The target is a pyridoxamine 5'-phosphate oxidase N-terminal domain-containing protein.

Target sequence: MTTTHNWASFENQEPEFAAIVRARFAQYPHHVLGTLRRDGSPRLTGLNVDIRGGELWLGMMPGSMKARDLQRDPRFALHTNPGAGEEMPDGDARISGRAIELLDPPELHRYAEETETPHPFHLFHADLTEVVHTGIDGDDLVVRTWTPAHGLHTFRRGNDDEPPREESPTTPTD

Starting minibinder sequence: GRFTPADRLWFIQNELELDDPENEESITADTLRAVLRYIKLKSGDEDFEEDAREFFDYIKDYVDDPDDFEEILEEVL

Predicted starting complex, target first:
Amino acid sequence: MTTTHNWASFENQEPEFAAIVRARFAQYPHHVLGTLRRDGSPRLTGLNVDIRGGELWLGMMPGSMKARDLQRDPRFALHTNPGAGEEMPDGDARISGRAIELLDPPELHRYAEETETPHPFHLFHADLTEVVHTGIDGDDLVVRTWTPAHGLHTFRRGNDDEPPREESPTTPTD
Amino acid sequence: GRFTPADRLWFIQNELELDDPENEESITADTLRAVLRYIKLKSGDEDFEEDAREFFDYIKDYVDDPDDFEEILEEVL
């Protein structure tokens, strides 16, 4: 049986990395969501997301095509807002996962009251399968990747032709 | 109002998905209700009716029954 991993599960495993990712999503209200059409081809749309109560929430208008995509095939990819063409010194983030629709009316009502979201709407929370942050550190490209199975791994590539190198995790000192 | 031209464009593209040629669905009364409630939150009471009517002019050709607008507007007011 496959265990699901919500935002809280990710954050508890990697609190500092989760804070970095949360900060990237907090920079802008609107982000890019990838879903799968009926024929399996990708769809890209914008949406607001919310990290609240240990969950990553995806809210959508009733009957939207992206909501129908997720109801059929729950796989998604989410990328932080690429910005207005300015260089983003703090990098960007992306999340892959499976969207789980919240259908319970009392829980939907509570969410709407807390967030001032007008009814009606679709609401999904995320089962996270991968979280990636890409940034620049000096002249280096730094890619941090988390999965539930493998935890957090960091790869660094210099500003040359050398291949990326995996950095060793921080080792506790005895 | 505070429901700006940029807000209208974002909403048309990303909330309603009207720029997607595969989107053949019309805007239902329930969706129109949600749209007007969102505009009220963004515009506030003073600007709501003007912003709602302006936005409706952009979307009315996509609405199931455009005659629903006035009834729903009064409901949200």

All structures and changes in binding described here are computed predictions, not laboratory measurements.

## Design 1

With A34V and Y38K in binder helix 2, predicted affinity increases over the starting sequence. A34 only grazes the target, whereas the larger valine rests against target M61 and P120. K38 keeps the tyrosine's contact with target P118 and also reaches M61, although binder F11 loses that methionine. Fuller coverage of these nonpolar residues plausibly helps, and both substitutions enter the incumbent, the best design so far.

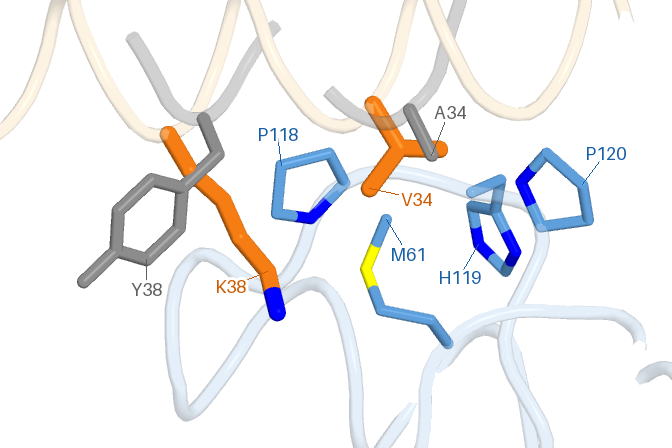
A34V and Y38K near target M61, P118, H119 and P120, with old side chains gray, new ones orange and target residues blue. The close-ups each come from a single predicted structure, whose polar contacts are dashed; the text follows the consensus of the predictions, so the two can differ.

## Design 2

The charge reversals E22K and R37E decrease predicted affinity. In the binder loop, E22 forms salt bridges with target R37 and R43; lysine forms neither and only brushes target M65. Binder D20 picks up target R37, while the binder's own position 37 still touches target P118. Placing a positive charge near the arginines is the likelier cost.

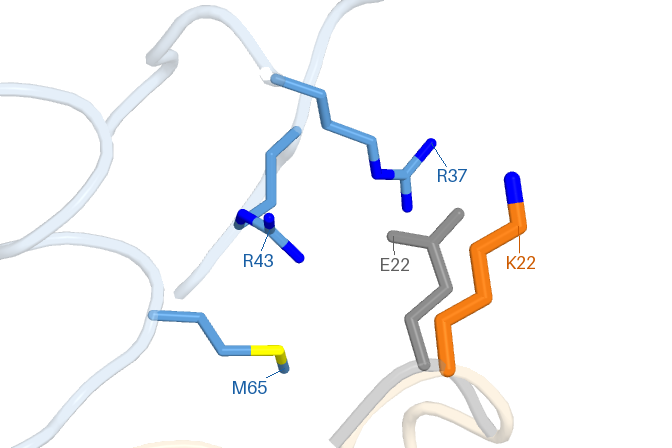
E22K beside target R37, R43 and M65.

## Design 3

Predicted affinity decreases with E17D and the reversion V34A. Binder loop residue E17 contacts target S64 and M65, hydrogen-bonds to the backbone of M65 and K66, and forms a salt bridge with K66. Aspartate, one methylene shorter, retains only the M65 interactions. Alanine at 34 also gives up target P120, so either substitution could be responsible.

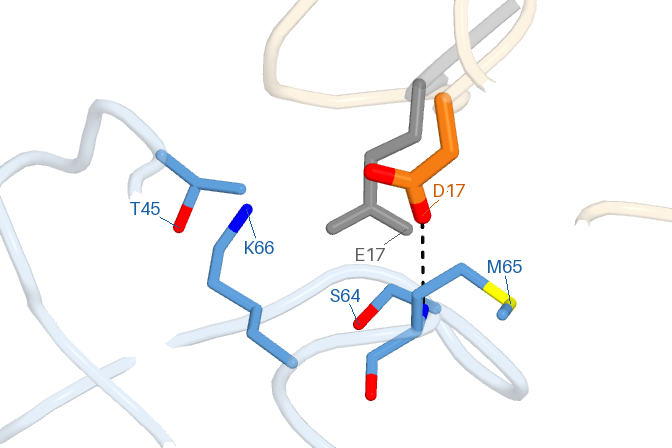
E17D with target T45, S64, M65 and K66.

## Design 4

Combining E22D with Y58A increases predicted affinity. D22 preserves the salt bridges to target R37 and R43, and position 58, in binder helix 3, has no persistent target contact with either side chain. Binder D30 loses its contact with target P120. These contacts do not explain the gain, but both substitutions are carried forward.

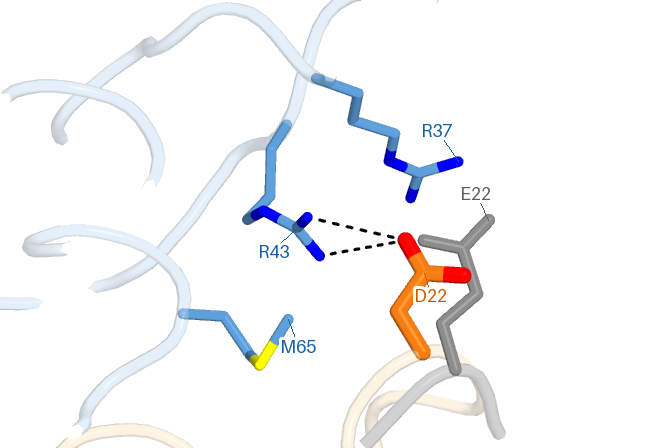
E22D beside target R37, R43 and M65.

## Design 5

N14H and E25W together decrease predicted affinity. In binder helix 1, N14 lies against target G46 and hydrogen-bonds to its backbone, while its own backbone bonds to target K66. Histidine keeps these interactions and adds target T45. The visible loss is in the loop, where tryptophan abandons the packing and salt bridge that E25 makes with target R68.

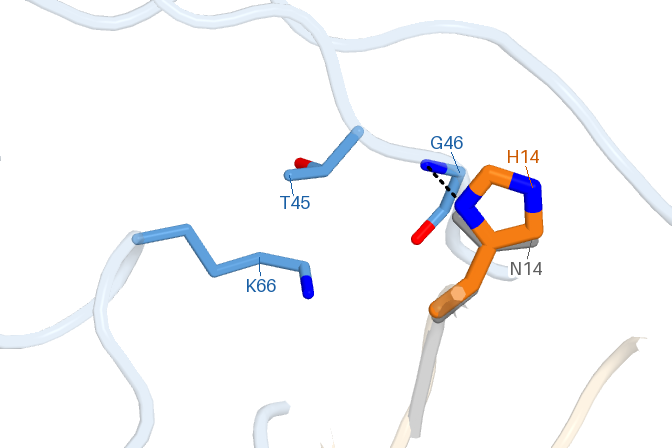
N14H with target T45, G46 and K66.

## Design 6

Pairing E17D with D22G produces a large decrease in predicted affinity. D17 again loses target S64 and K66, and glycine has no side chain to offer target R37 and R43. Binder E25 also stops packing against target R68. The loop thus appears to lose its hold on several basic residues at once, and glycine may make it more flexible.

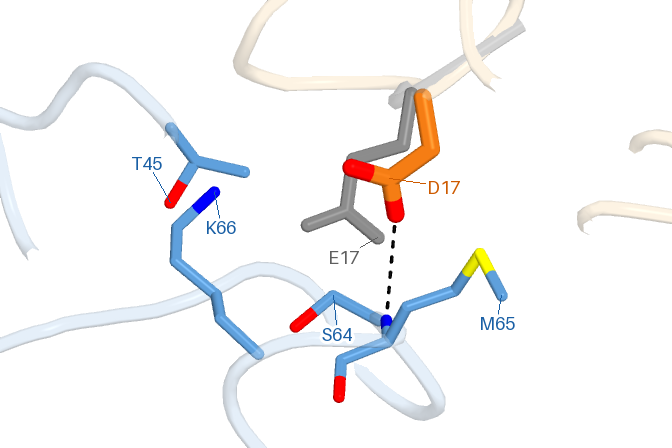
E17D near target T45, S64, M65 and K66.

## Design 7

With N14D and L16F in helix 1, predicted affinity decreases sharply. The complex is modelled too uncertainly for new contacts to be assigned. Aspartate lacks the amide hydrogens that N14 may donate to the backbone of target G46, and phenylalanine adds bulk where L16 only skims target M61. Either explanation remains conjecture.

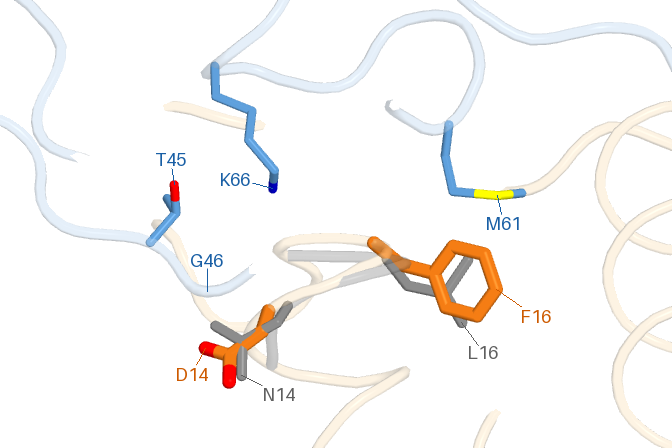
N14D and L16F with target T45, G46, M61 and K66.

## Design 8

Introducing E15Y in helix 1 and T31Y in helix 2 greatly decreases predicted affinity. Y15 keeps the glutamate's contact with target M61 and adds a hydrogen bond to target N48. Y31 lies against target M61 and P62, which threonine hardly reaches, and hydrogen-bonds to the P62 backbone. The added contacts leave the decrease unexplained, though the rings may be difficult to accommodate together.

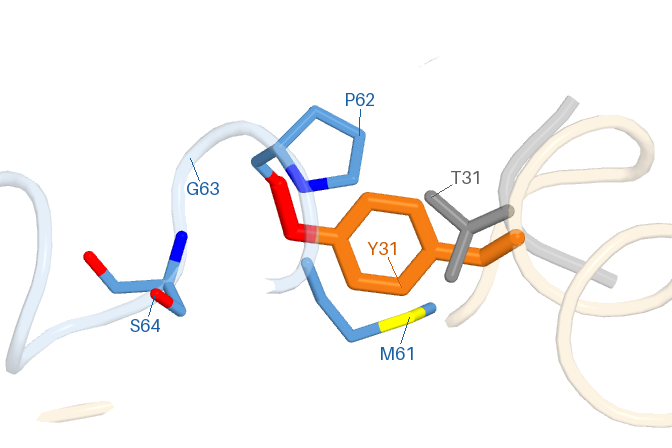
T31Y beside target M61, P62, G63 and S64.

## Design 9

Predicted affinity decreases when E17D accompanies P66D. Binder position 66, in helix 4, has no lasting target contact before or after, while D17 once more holds target M65 without S64 or K66. This suggests that position 17 needs the reach of glutamate, although an effect of replacing the proline on the binder's fold cannot be excluded.

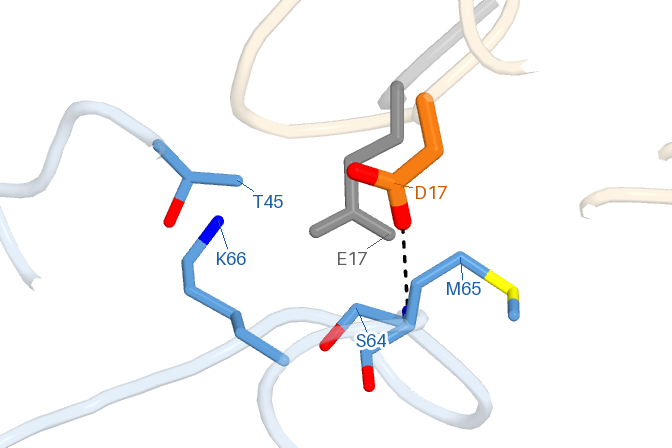
E17D alongside target T45, S64, M65 and K66.

## Design 10

D22V with T31S decreases predicted affinity substantially. Serine, like threonine, makes only marginal contact with target M61 and P62. Valine forfeits the salt bridges to target R37 and R43 and merely brushes R43 and M65. Together with the lysine and glycine variants, this points to a need for negative charge at binder position 22.

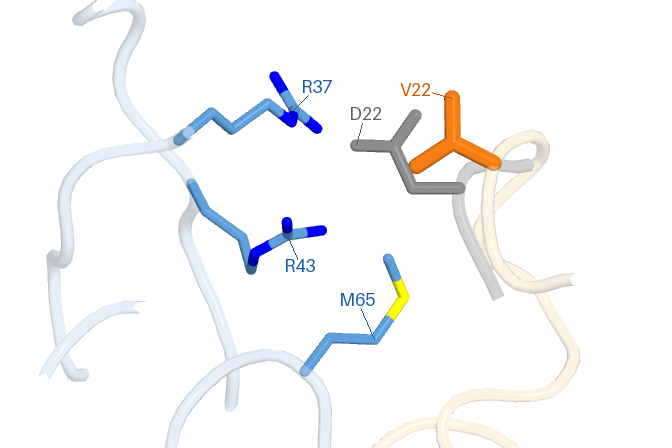
D22V beside target R37, R43 and M65.

## Design 11

The helix 2 substitutions V35A and R37V increase predicted affinity. Their own contacts change little: binder position 35 still grazes target M61, and position 37 still meets target P118. Elsewhere, binder F11 regains M61, V34 engages P118, and R33 hydrogen-bonds to the backbone of target H119. The smaller side chains may let the helix settle more favorably, and both join the incumbent.

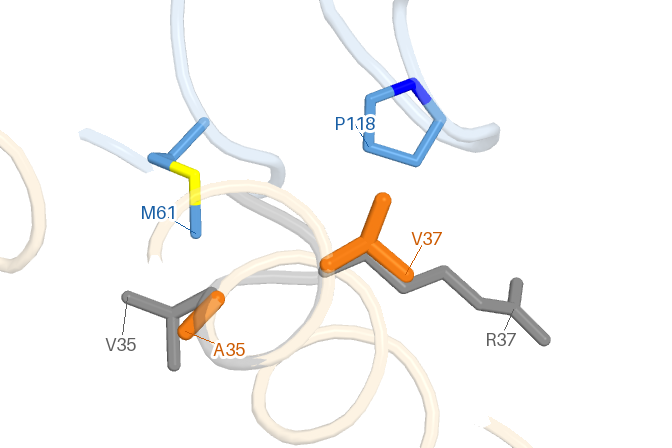
R37V and V35A with target M61 and P118.

## Design 12

Predicted affinity decreases with D30N and K38V, both in helix 2. D30 rests against target P120 in the incumbent, but asparagine scarcely reaches it. V38 retains target P118 and loses M61, probably because it is too short to span them as lysine does. Either loss could contribute.

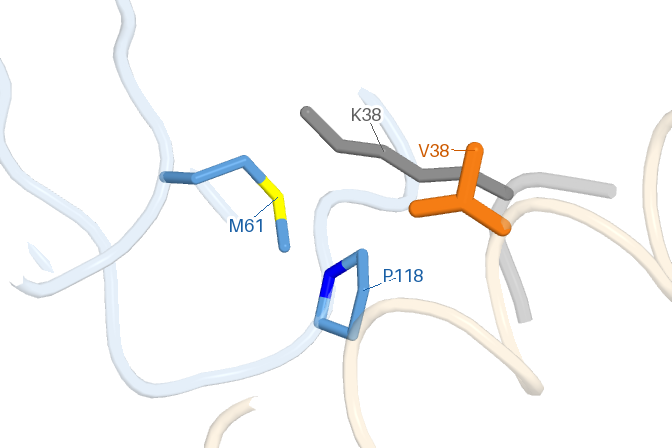
K38V near target M61 and P118.

## Design 13

A large decrease in predicted affinity follows N14Q and E15I. Q14 preserves the interactions with target G46 and K66, and I15 still contacts target M61. The losses occur elsewhere: binder W10 leaves target L47, F11 leaves M61, and K38 leaves P118. The longer amide or the branched isoleucine may shift how the binder sits.

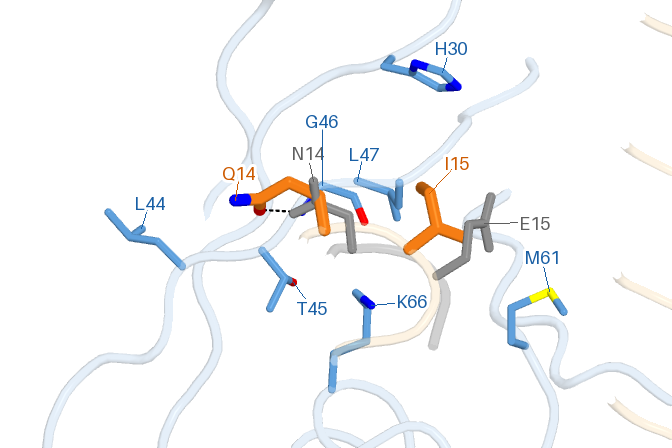
N14Q and E15I amid target H30, T45, G46, L47, M61 and K66.

## Design 14

K38Q combined with F48L decreases predicted affinity. Glutamine makes only glancing contact with target M61 and P118, again suggesting that lysine's long aliphatic stem suits this site. Binder position 48, in helix 3, has no sustained target contact with either residue, though leucine could alter the binder's internal packing.

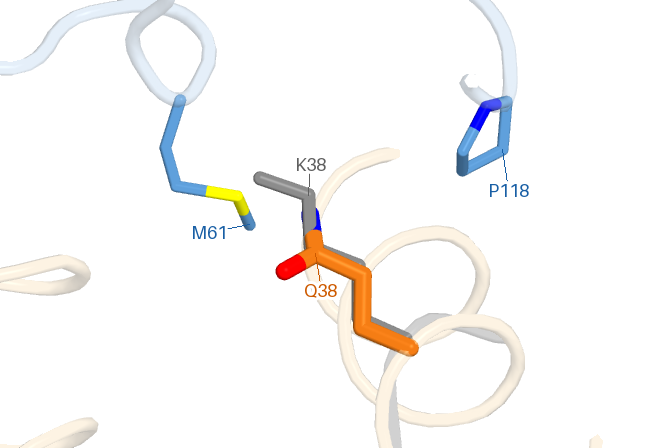
K38Q near target M61 and P118.

## Design 15

With N14H and E17L, predicted affinity decreases steeply. H14 again keeps the asparagine's interactions and adds target T45. L17 touches target T45 and M65 but loses S64, the backbone hydrogen bonds and the K66 salt bridge. Nonpolar contact appears to be a poor replacement for the carboxylate, although histidine may share the cost.

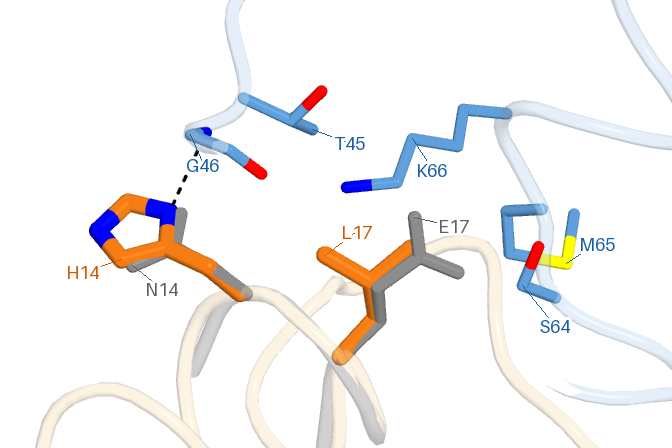
E17L and N14H with target T45, G46, S64, M65 and K66.

## Outcome and target preferences

Design 11 is the best overall, carrying E22D, A34V, V35A, R37V, Y38K and Y58A. Its interface is modelled with confidence, and its predicted affinity is far above that of the starting binder.

Final sequence: GRFTPADRLWFIQNELELDDPDNEESITADTLRVALVKIKLKSGDEDFEEDAREFFDAIKDYVDDPDDFEEILEEVL

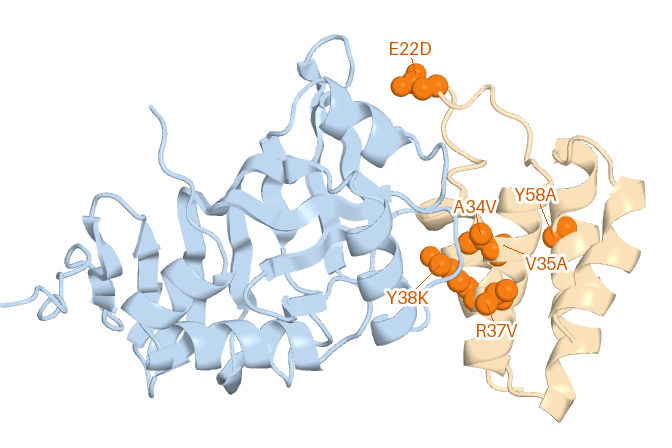
The final complex, with the target pale blue, the binder pale orange and side chains that differ from the start shown as orange spheres.

Because substitutions came in pairs, the preferences of individual positions are inferred. The predictions favor an acidic binder loop facing the target's basic residues: E17 to reach K66 and the nearby backbone, D20 for R43, a carboxylate at 22 for R37 and R43, and E25 for R68.

In helix 1, they favor retaining N14 at target G46 and K66, since every design that replaces it has lower predicted affinity. Binder W10, never varied, covers target H30, G46 and L47, while F11 and E15 meet M61. In helix 2, they favor compact nonpolar residues at 34, 35 and 37 and the long K38 side chain over target M61 and P118, with binder D30 at P120 and R33 at the H119 backbone.

The predictions disfavor removing the charge at binder positions 17, 22 or 25, shortening E17 or K38, and placing tyrosines at both 15 and 31, even though those rings add contacts.